# Nanobody substitutions at the surface of a DUF971 domain

The surface covered by the nanobody comprised two helical stretches of the target, the cysteine-containing loop that follows the first, and a short strand and a loop flanking the second. The target was a DUF971 domain-containing protein from the Bacteroidota/Chlorobiota group. All structures and binding effects described here were model predictions, and experiments might show otherwise.

Target sequence: MRPTSIKKTDADTLTVTWDDGAVTPLAIRLLRDECPCAECKGEQILLHQVLPVVQPKRPGHYDIQSLAPVGSYALQIAWGDGHATGLYSWEYLRALASTERSTPAGTP

Starting nanobody sequence: QVQLVESGGGLVRTGGSLRLSCAASGSSVDIFLAKWYRQAPGLQREWIATIYRSGRTRYASSVEGRFTGSRENEETVYLYLNNLEPEDTAVYYCEVFLKSDMRSYWGQGTQVTVSS

Here is the predicted structure of the unmutated complex.
């Protein structure tokens, strides 16, 4: 499954349209908070263990500066604070989305 | 090889509580995201909770306020079931998304039975 469109549809939402017609709205704050890069997760970098440090967020932390596909399998997001090392696979983007259906819960 | 095991189910009375556990084992396991589902007899599998890498959680409206998901570490997540009702009787499943291979894995389920 591959995207046919990736657009910022309002100030807080990035929307992915998939080749099967599915529409996946993603909260931009969620994308930033769940960035899969090692730095954002506090993982070991270059054989050096790095513990997460609480730091003030820089201006533009939640602002998308640009979007670029990487190969045929992932999205790179460049953030307004200069962070651009996270690669979001298509599977990961779908996994991040709300798991409730877009239709009302009362539908059978 | 990666194995995912749910545990902690059982028989409890209405109003009771349980803690379900979802543990991944194998080389280089690191849970990015975990989801909990349940399936009552004759019904479709129902999503009930998501536990994100950051520890953020989301819940289905049917369980919000009663169930709490948490991450213990890179290999283990929990689902706390409180104020259980007979309608919560189901097999509970965990689905995890692993960093190491960018795939999701399912456990075999753990039975929860709530008696009136």
């Amino acid at each position: 499954m591959r995207p046919t469109s990736i657009k910022k549809t309002d100030a807080d939402t990035l929307t992915v349209t998939w080749d099967d017609g599915a529409v996946t709205p993603l909260a931009i704050r969620l994308l930033r908070d769940e960035c899969p890069c090692a730095e954002c997760k506090g993982e070991q970098i270059l054989l050096h263990q790095v513990l997460p440090v609480v730091q003030p967020k820089r201006p533009g932390h939640y602002d998308i500066q640009s979007l670029a596909p990487v190969g045929s399998y992932a999205l790179q997001i460049a953030w307004g604070d200069g962070h651009a090392t996270g690669l979001y696979s298509w599977e990961y983007l779908r996994a991040l989305a709300s798991t409730e259906r877009s239709t009302p819960a009362g539908t059978p | 090889q990666v194995q995912l095991v749910e545990s902690g189910g059982g028989l409890v009375r209405t109003g009771g509580s349980l803690r379900l556990s979802c543990a991944a084992s194998g080389s280089s396991v690191d849970i990015f995201l975990a989801k909990w589902y349940r399936q009552a007899p004759g019904l479709q599998r129902e999503w009930i909770a998501t536990i994100y890498r950051s520890g953020r959680t989301r819940y289905a409206s049917s369980v919000e306020g009663r169930f709490t998901g948490s991450r213990e570490n890179e290999e283990t997540v929990y689902l706390y079931l409180n104020n259980l009702e007979p309608e919560d009787t189901a097999v509970y499943y965990c689905e995890v998304f692993l960093k190491s291979d960018m795939r999701s894995y399912w456990g075999q389920g753990t039975q929860v039975t709530v008696s009136s």

Residues were numbered sequentially along each chain, without an antibody numbering scheme. Each design was made from, and compared with, the best sequence so far, called the baseline. All substitutions were in the binder.

Design 1. Leucine 33 was changed to threonine and arginine 56 to serine. Leu33, in CDR1, had packed against target Leu96, and Arg56, in CDR2, had formed a salt bridge with target Asp33. The pair was predicted to improve binding, and this design became the baseline. Thr33 rested against target Ala95, while Ser56 only grazed target Glu34. The salt bridge thus appeared dispensable, but neither substitution could be credited alone.

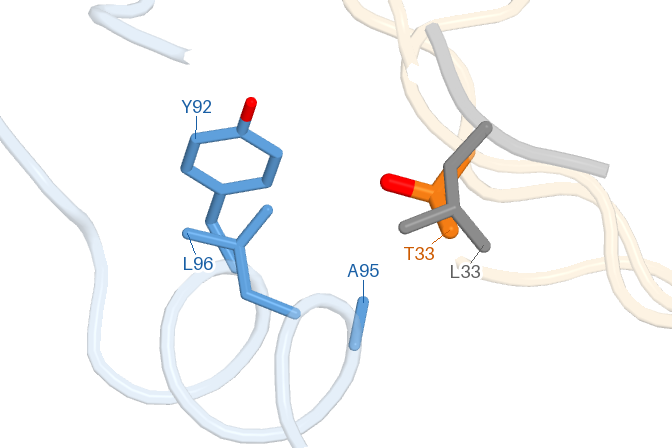
Leucine 33 to threonine near target Tyr92, Ala95 and Leu96, with the old side chain in gray, the new one in orange and target residues in blue. Throughout, dashed lines are the polar contacts of just the one model drawn; some don't hold up in repeat predictions, and the text doesn't count them.

Design 2. Serine 54 was changed to glycine and phenylalanine 97 to isoleucine. Ser54, in CDR2, had hydrogen-bonded to target Glu34 through both backbone and side chain, and Phe97, in CDR3, had lain against target Glu91, Tyr92 and Ala95. The modelled variant was seemingly a much weaker binder. No reliable pose emerged, so the loss of the hydroxyl, the aromatic ring or both could have been responsible.

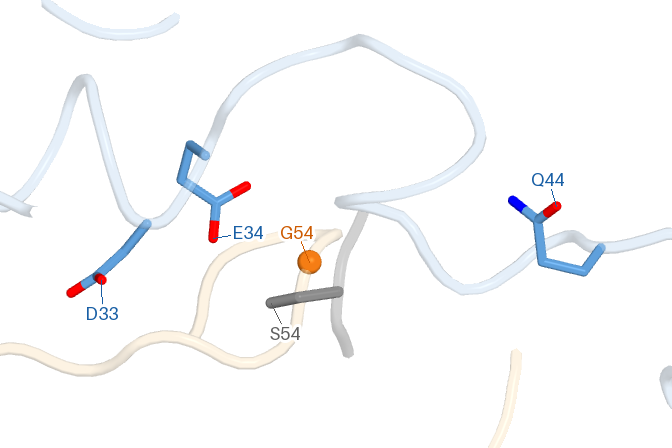
Serine 54 to glycine, with target Asp33, Glu34 and Gln44.

Design 3. Threonine 33 was changed to phenylalanine and arginine 53 to methionine. Thr33 had touched target Ala95. Arg53, in CDR2, had hydrogen-bonded to the backbone of target Cys35, Pro36 and Cys37, packed against Pro36 and Lys41, and bonded to Glu34 through its own backbone. The model suggested that these substitutions left affinity lower than before. It could not place the variant confidently. Methionine lacks arginine's hydrogen-bond donors, and phenylalanine may have been too bulky, but the effects could not be separated.

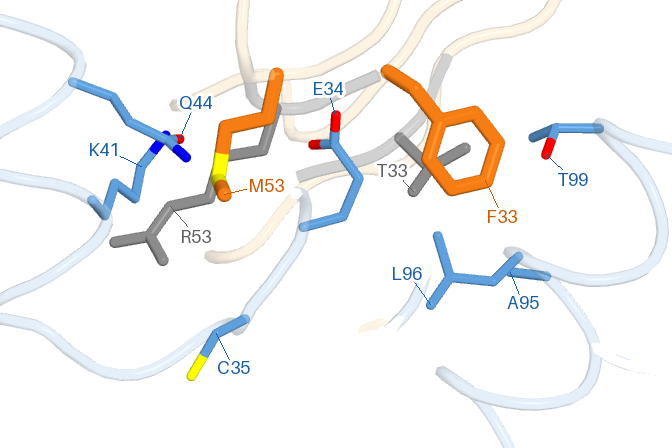
Arginine 53 to methionine and threonine 33 to phenylalanine, with target Glu34, Cys35, Lys41, Ala95 and Leu96.

Design 4. Threonine 50, a CDR2 residue with no consistent target contact, was changed to glutamine. The substitution was predicted to improve binding and was carried forward. In a shifted pose, Gln50 hydrogen-bonded to the backbone of target Ala95 and packed against Ser98, while binder Trp47 gained a bond to the Ser98 backbone. The longer side chain apparently brought an amide within reach of the end of the target helix, where backbone carbonyls often lack partners.

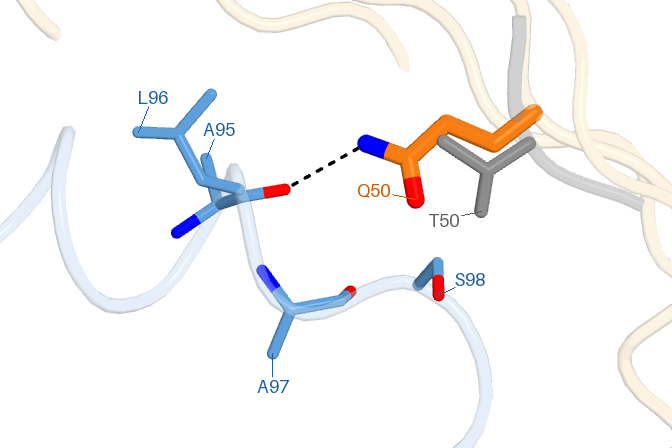
Threonine 50 to glutamine, with target Ala95, Leu96, Ala97 and Ser98.

Design 5. Arginine 53 was changed to leucine and serine 54 to glycine. Arg53 had engaged the backbone of the target's cysteine loop, and both residues had bonded to target Glu34. In the modelled complex, the variant was seemingly a weaker binder. Both backbone bonds to Glu34 survived, Leu53 packed against target Lys41 and Ile45, and binder Arg71 reached target His48. These new contacts apparently did not make up for the side-chain hydrogen bonds lost at the two positions.

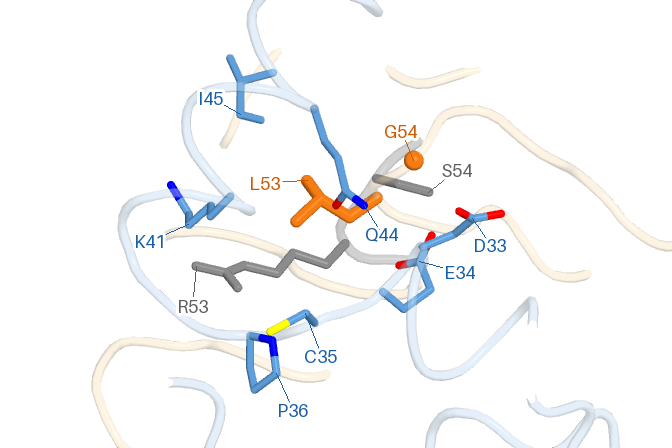
Arginine 53 to leucine and serine 54 to glycine, with target Glu34, Cys35, Pro36, Lys41 and Ile45.

Design 6. Phenylalanine 32, which had packed against target Pro36 and Tyr92 from CDR1, was changed to leucine. The model suggested that this left affinity higher than before, and the design became the baseline. Leu32 kept both partners. In CDR3, Lys99 gained a hydrogen bond to the backbone of target Pro36, and Met102 met target Ser89. The smaller hydrophobic side chain may have filled the same space while letting the neighbouring loop settle.

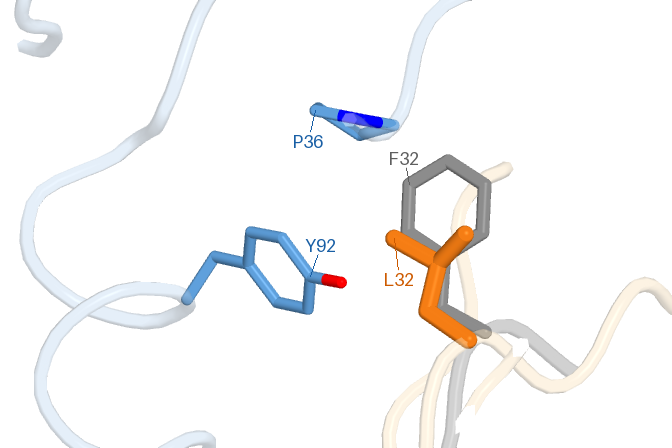
Phenylalanine 32 to leucine, with target Pro36 and Tyr92.

Design 7. Tyrosine 52 was changed to alanine and serine 54 to valine. Tyr52, in CDR2, had packed against target Leu30, Glu34 and Leu96 and hydrogen-bonded to Ser98 and the Leu96 backbone, while Ser54 had bonded to target Glu34. The pair was predicted to impair binding severely. The model found no dependable pose, plausibly because a large ring and two hydroxyls had been removed together.

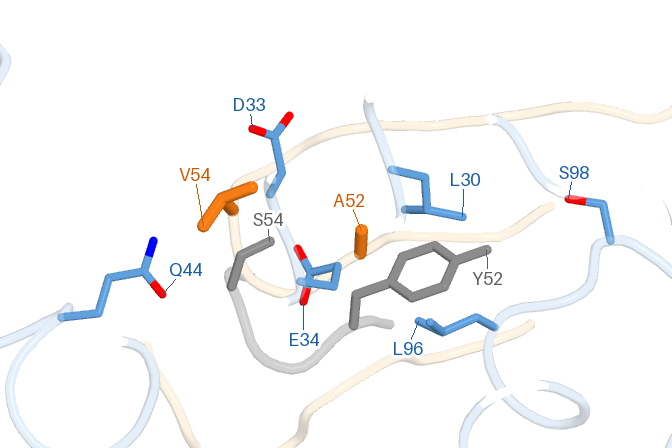
Tyrosine 52 to alanine and serine 54 to valine, with target Leu30, Glu34, Leu96 and Ser98.

Design 8. Lysine 99, which had hydrogen-bonded to the backbone of target Pro36, was changed to leucine. Modelled with the target, this variant was seemingly a weaker binder. Leu99 only brushed Pro36, and binder Arg53 lay close to the like charge of target Lys41. The likely cost was the lost hydrogen bond, since a leucine side chain has nothing to donate to a carbonyl.

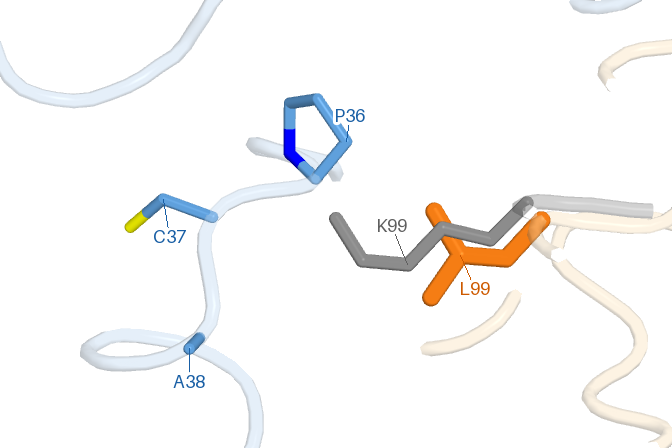
Lysine 99 to leucine, with target Pro36, Cys37 and Ala38.

Design 9. Aspartate 30 was changed to threonine and arginine 58 to glycine. Asp30, in CDR1, had formed a salt bridge with target Lys41, and Arg58, in CDR2, had lightly touched target Ser98. The model suggested that the pair lowered affinity. Neither new residue kept a stable contact, and binder Gln50 and Tyr52 lost their bonds to Ser98, although binder Met102 gained packing against target Tyr92. Either the missing charge pair or the loosening around Ser98 could have accounted for the decline.

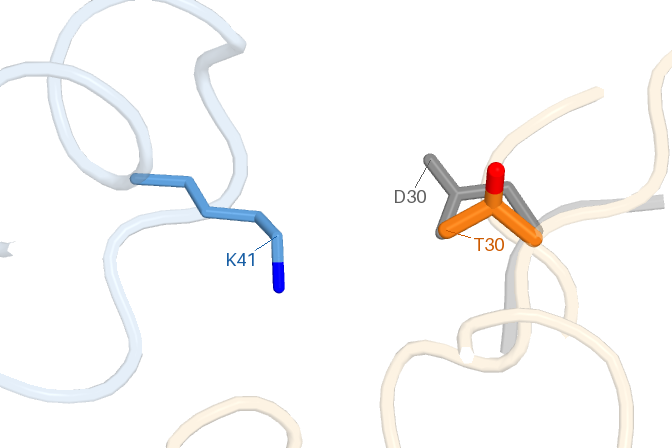
Aspartate 30 to threonine, with target Lys41.

Design 10. Arginine 53 was changed to threonine and arginine 58 to proline. The former had bonded to the target's cysteine loop, and the latter had made marginal contact with target Ser98. These substitutions were expected, from the model, to impair binding. Thr53 hydrogen-bonded to target Glu34 and Lys41 but no longer to the loop backbone, and Pro58 remained peripheral. Binder Leu32 lost contact with target Pro36, and binder Glu74 lost its salt bridge with target Lys41. Threonine was perhaps too short to replace arginine, though the proline may also have contributed.

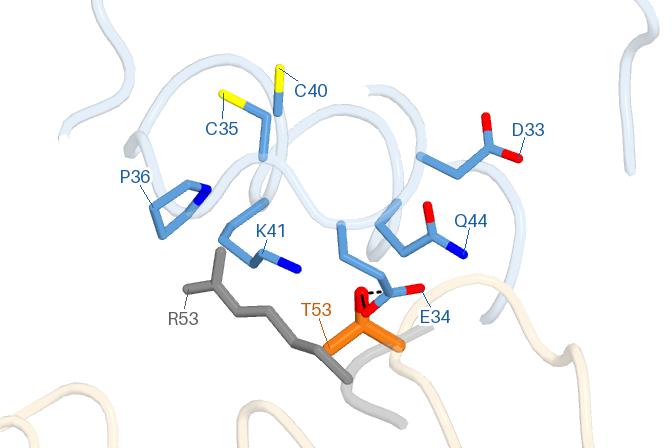
Arginine 53 to threonine, with target Glu34, Cys35, Pro36 and Lys41.

Design 11. Arginine 53, which had bonded to target Glu34 and the backbone of Cys35, Pro36 and Cys37, was changed to isoleucine. The modelled variant was seemingly a far weaker binder. Ile53 kept its backbone bond to Glu34 and packed against target Glu34, Lys41 and Gln44, but the bonds to the loop were gone. This single substitution pointed to the importance of arginine's hydrogen-bonding tip. The contacts did not explain why it fared worse than the paired substitutions involving this position.

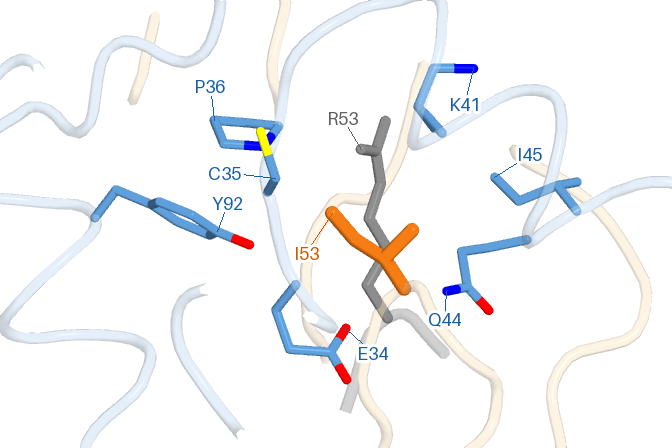
Arginine 53 to isoleucine, with target Glu34, Cys35, Pro36, Lys41 and Gln44.

Design 12. Leucine 32, which had packed against target Pro36 and Tyr92, was changed to tyrosine. The model suggested that this left affinity lower than before. Tyr32 kept both contacts and added a hydrogen bond to the Pro36 backbone. However, the pose shifted, and binder Arg53 lost its bonds to target Cys35 and Pro36 and lay near the positive charge of Lys41. The larger ring seemed to have gained its bond at a neighbour's expense.

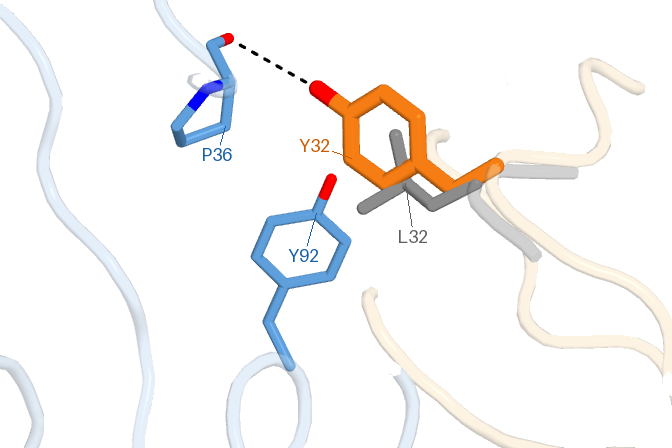
Leucine 32 to tyrosine, with target Pro36 and Tyr92.

Design 13. Leucine 32 was returned to phenylalanine, and tyrosine 52 was changed to leucine. Leu32 had touched target Pro36 and Tyr92, and Tyr52 had contacted target Leu30, Glu34, Leu96 and Ser98. The pair greatly impaired predicted binding. Phe32 kept the same partners, but Leu52 retained only Leu30 and Glu34. As the pose moved, binder Arg58 bonded to the target's Leu96 backbone, while binder Gln50 lost its bonds to Ser98 and binder Arg53 its bond to Pro36. Phenylalanine had already fared worse than leucine at position 32, and losing the tyrosine likely added to the cost.

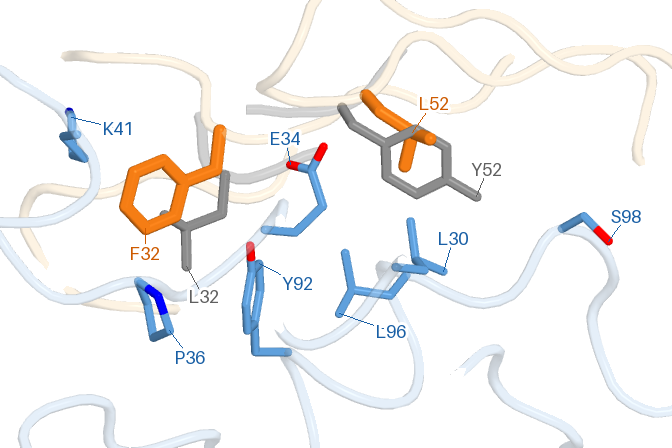
Tyrosine 52 to leucine and leucine 32 to phenylalanine, with target Leu30, Glu34, Pro36, Tyr92, Leu96 and Ser98.

Design 14. Serine 54, which had hydrogen-bonded to target Glu34, was changed to glutamate. In the model, the variant was seemingly a much weaker binder. No trustworthy pose was obtained. A likely reason was that a small hydrogen-bond donor had given way to a larger, negative side chain beside the acidic Asp33 and Glu34 of the target.

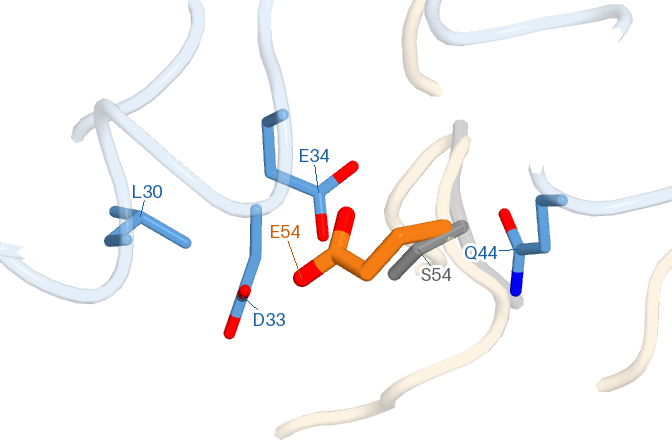
Serine 54 to glutamate, laid onto the baseline pose, with target Leu30, Asp33, Glu34 and Gln44.

Design 15. Tyrosine 52, which had packed against target Leu30, Glu34 and Leu96 and bonded to Leu96 and Ser98, was changed to arginine. The model suggested that this left affinity far lower than before. The variant could not be positioned with confidence. Despite the nearby glutamate, a flexible, charged side chain was presumably a poor replacement for an aromatic ring lying against two leucines.

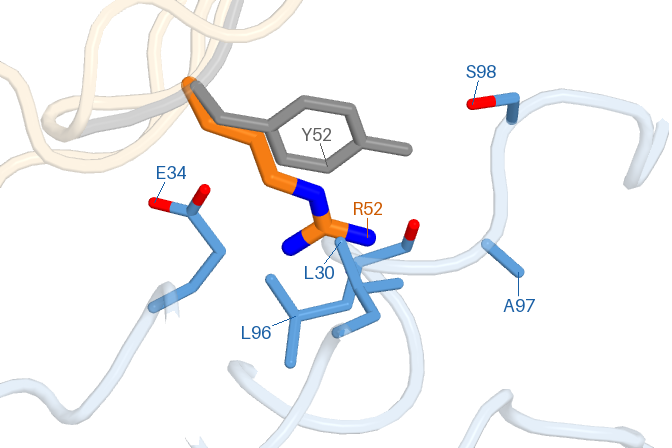
Tyrosine 52 to arginine, laid onto the baseline pose, with target Leu30, Glu34, Leu96 and Ser98.

Design 16. Leucine 32, in contact with target Pro36 and Tyr92, was changed to alanine. The substitution was predicted to impair binding. Ala32 only skimmed Tyr92, the pose shifted, and binder Arg53 lost its bonds to target Pro36 and Cys37. Together with the phenylalanine and tyrosine results, this suggested a preference for intermediate size, with alanine too small to fill the space.

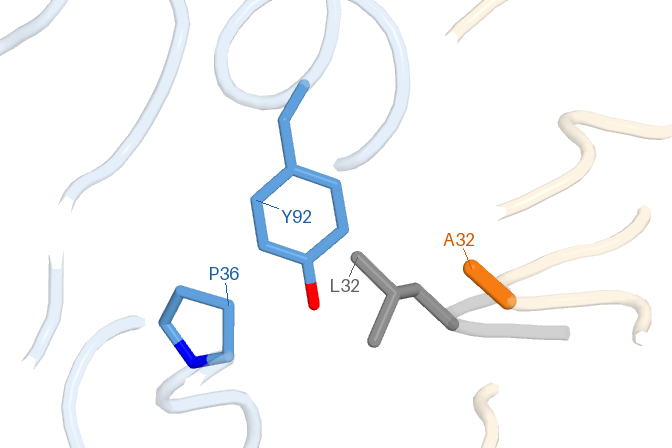
Leucine 32 to alanine, with target Pro36 and Tyr92.

Design 17. Aspartate 30 was changed to serine and tyrosine 52 to alanine. Asp30 had paired with target Lys41, and Tyr52 had spanned target Leu30, Glu34, Leu96 and Ser98. The modelled variant was seemingly a far weaker binder. Ser30 made no lasting contact, and Ala52 touched only target Asp33 and Glu34. The binder shifted, with its Thr33 moving onto target Glu34, Tyr92 and Leu96, and its Thr33, Lys35 and Gln50 all losing hold of target Ala95. The missing ring may have driven this rearrangement, although the salt bridge was lost at the same time.

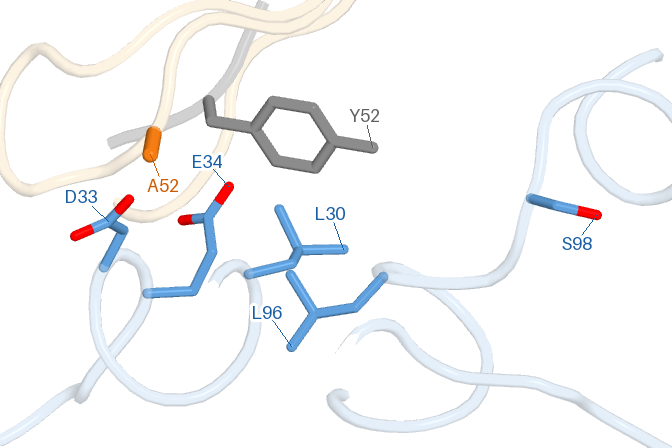
Tyrosine 52 to alanine, with target Leu30, Asp33, Glu34, Leu96 and Ser98.

The best sequence overall was design 6, which carried phenylalanine 32 to leucine, leucine 33 to threonine, threonine 50 to glutamine and arginine 56 to serine. It was predicted to bind far better than the starting nanobody, with moderate confidence in the modelled interface.

Final nanobody sequence: QVQLVESGGGLVRTGGSLRLSCAASGSSVDILTAKWYRQAPGLQREWIAQIYRSGSTRYASSVEGRFTGSRENEETVYLYLNNLEPEDTAVYYCEVFLKSDMRSYWGQGTQVTVSS

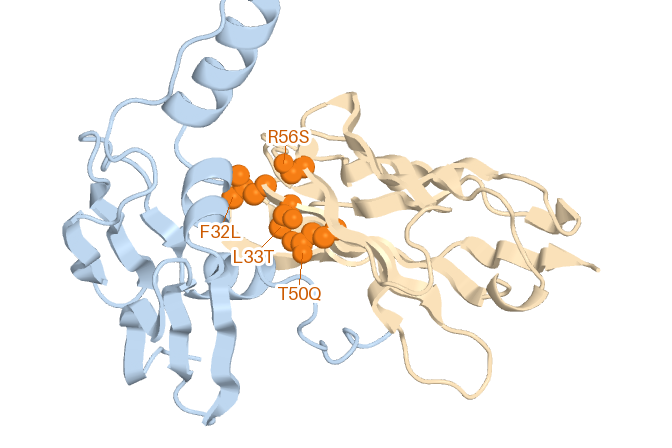
The whole final complex, with the target in pale blue, the binder in pale orange and the side chains that differ from the start as orange spheres.

The predictions favored a binder anchored by CDR2. Position 52 called for tyrosine, with its ring against target Leu30 and Leu96 and hydrogen bonds to Leu96 and Ser98. Position 53 called for arginine, a long donor that reached the backbone of target Cys35 to Cys37, and position 54 for a small serine bonded to target Glu34. Binder Gln50 and Lys99 added hydrogen bonds to the target backbone at Ala95 and Pro36, respectively, and a medium-sized leucine at position 32 best suited target Pro36 and Tyr92. Binder Asp30 opposite target Lys41, Thr33 against target Ala95, Phe97 against target Tyr92 and the peripheral Ser56 were retained, but none was tested alone. The predictions argued against replacing Tyr52, exchanging the donors at 53 or 99 for hydrophobic side chains, placing a negative charge at 54, or using an aromatic or very small residue at 32.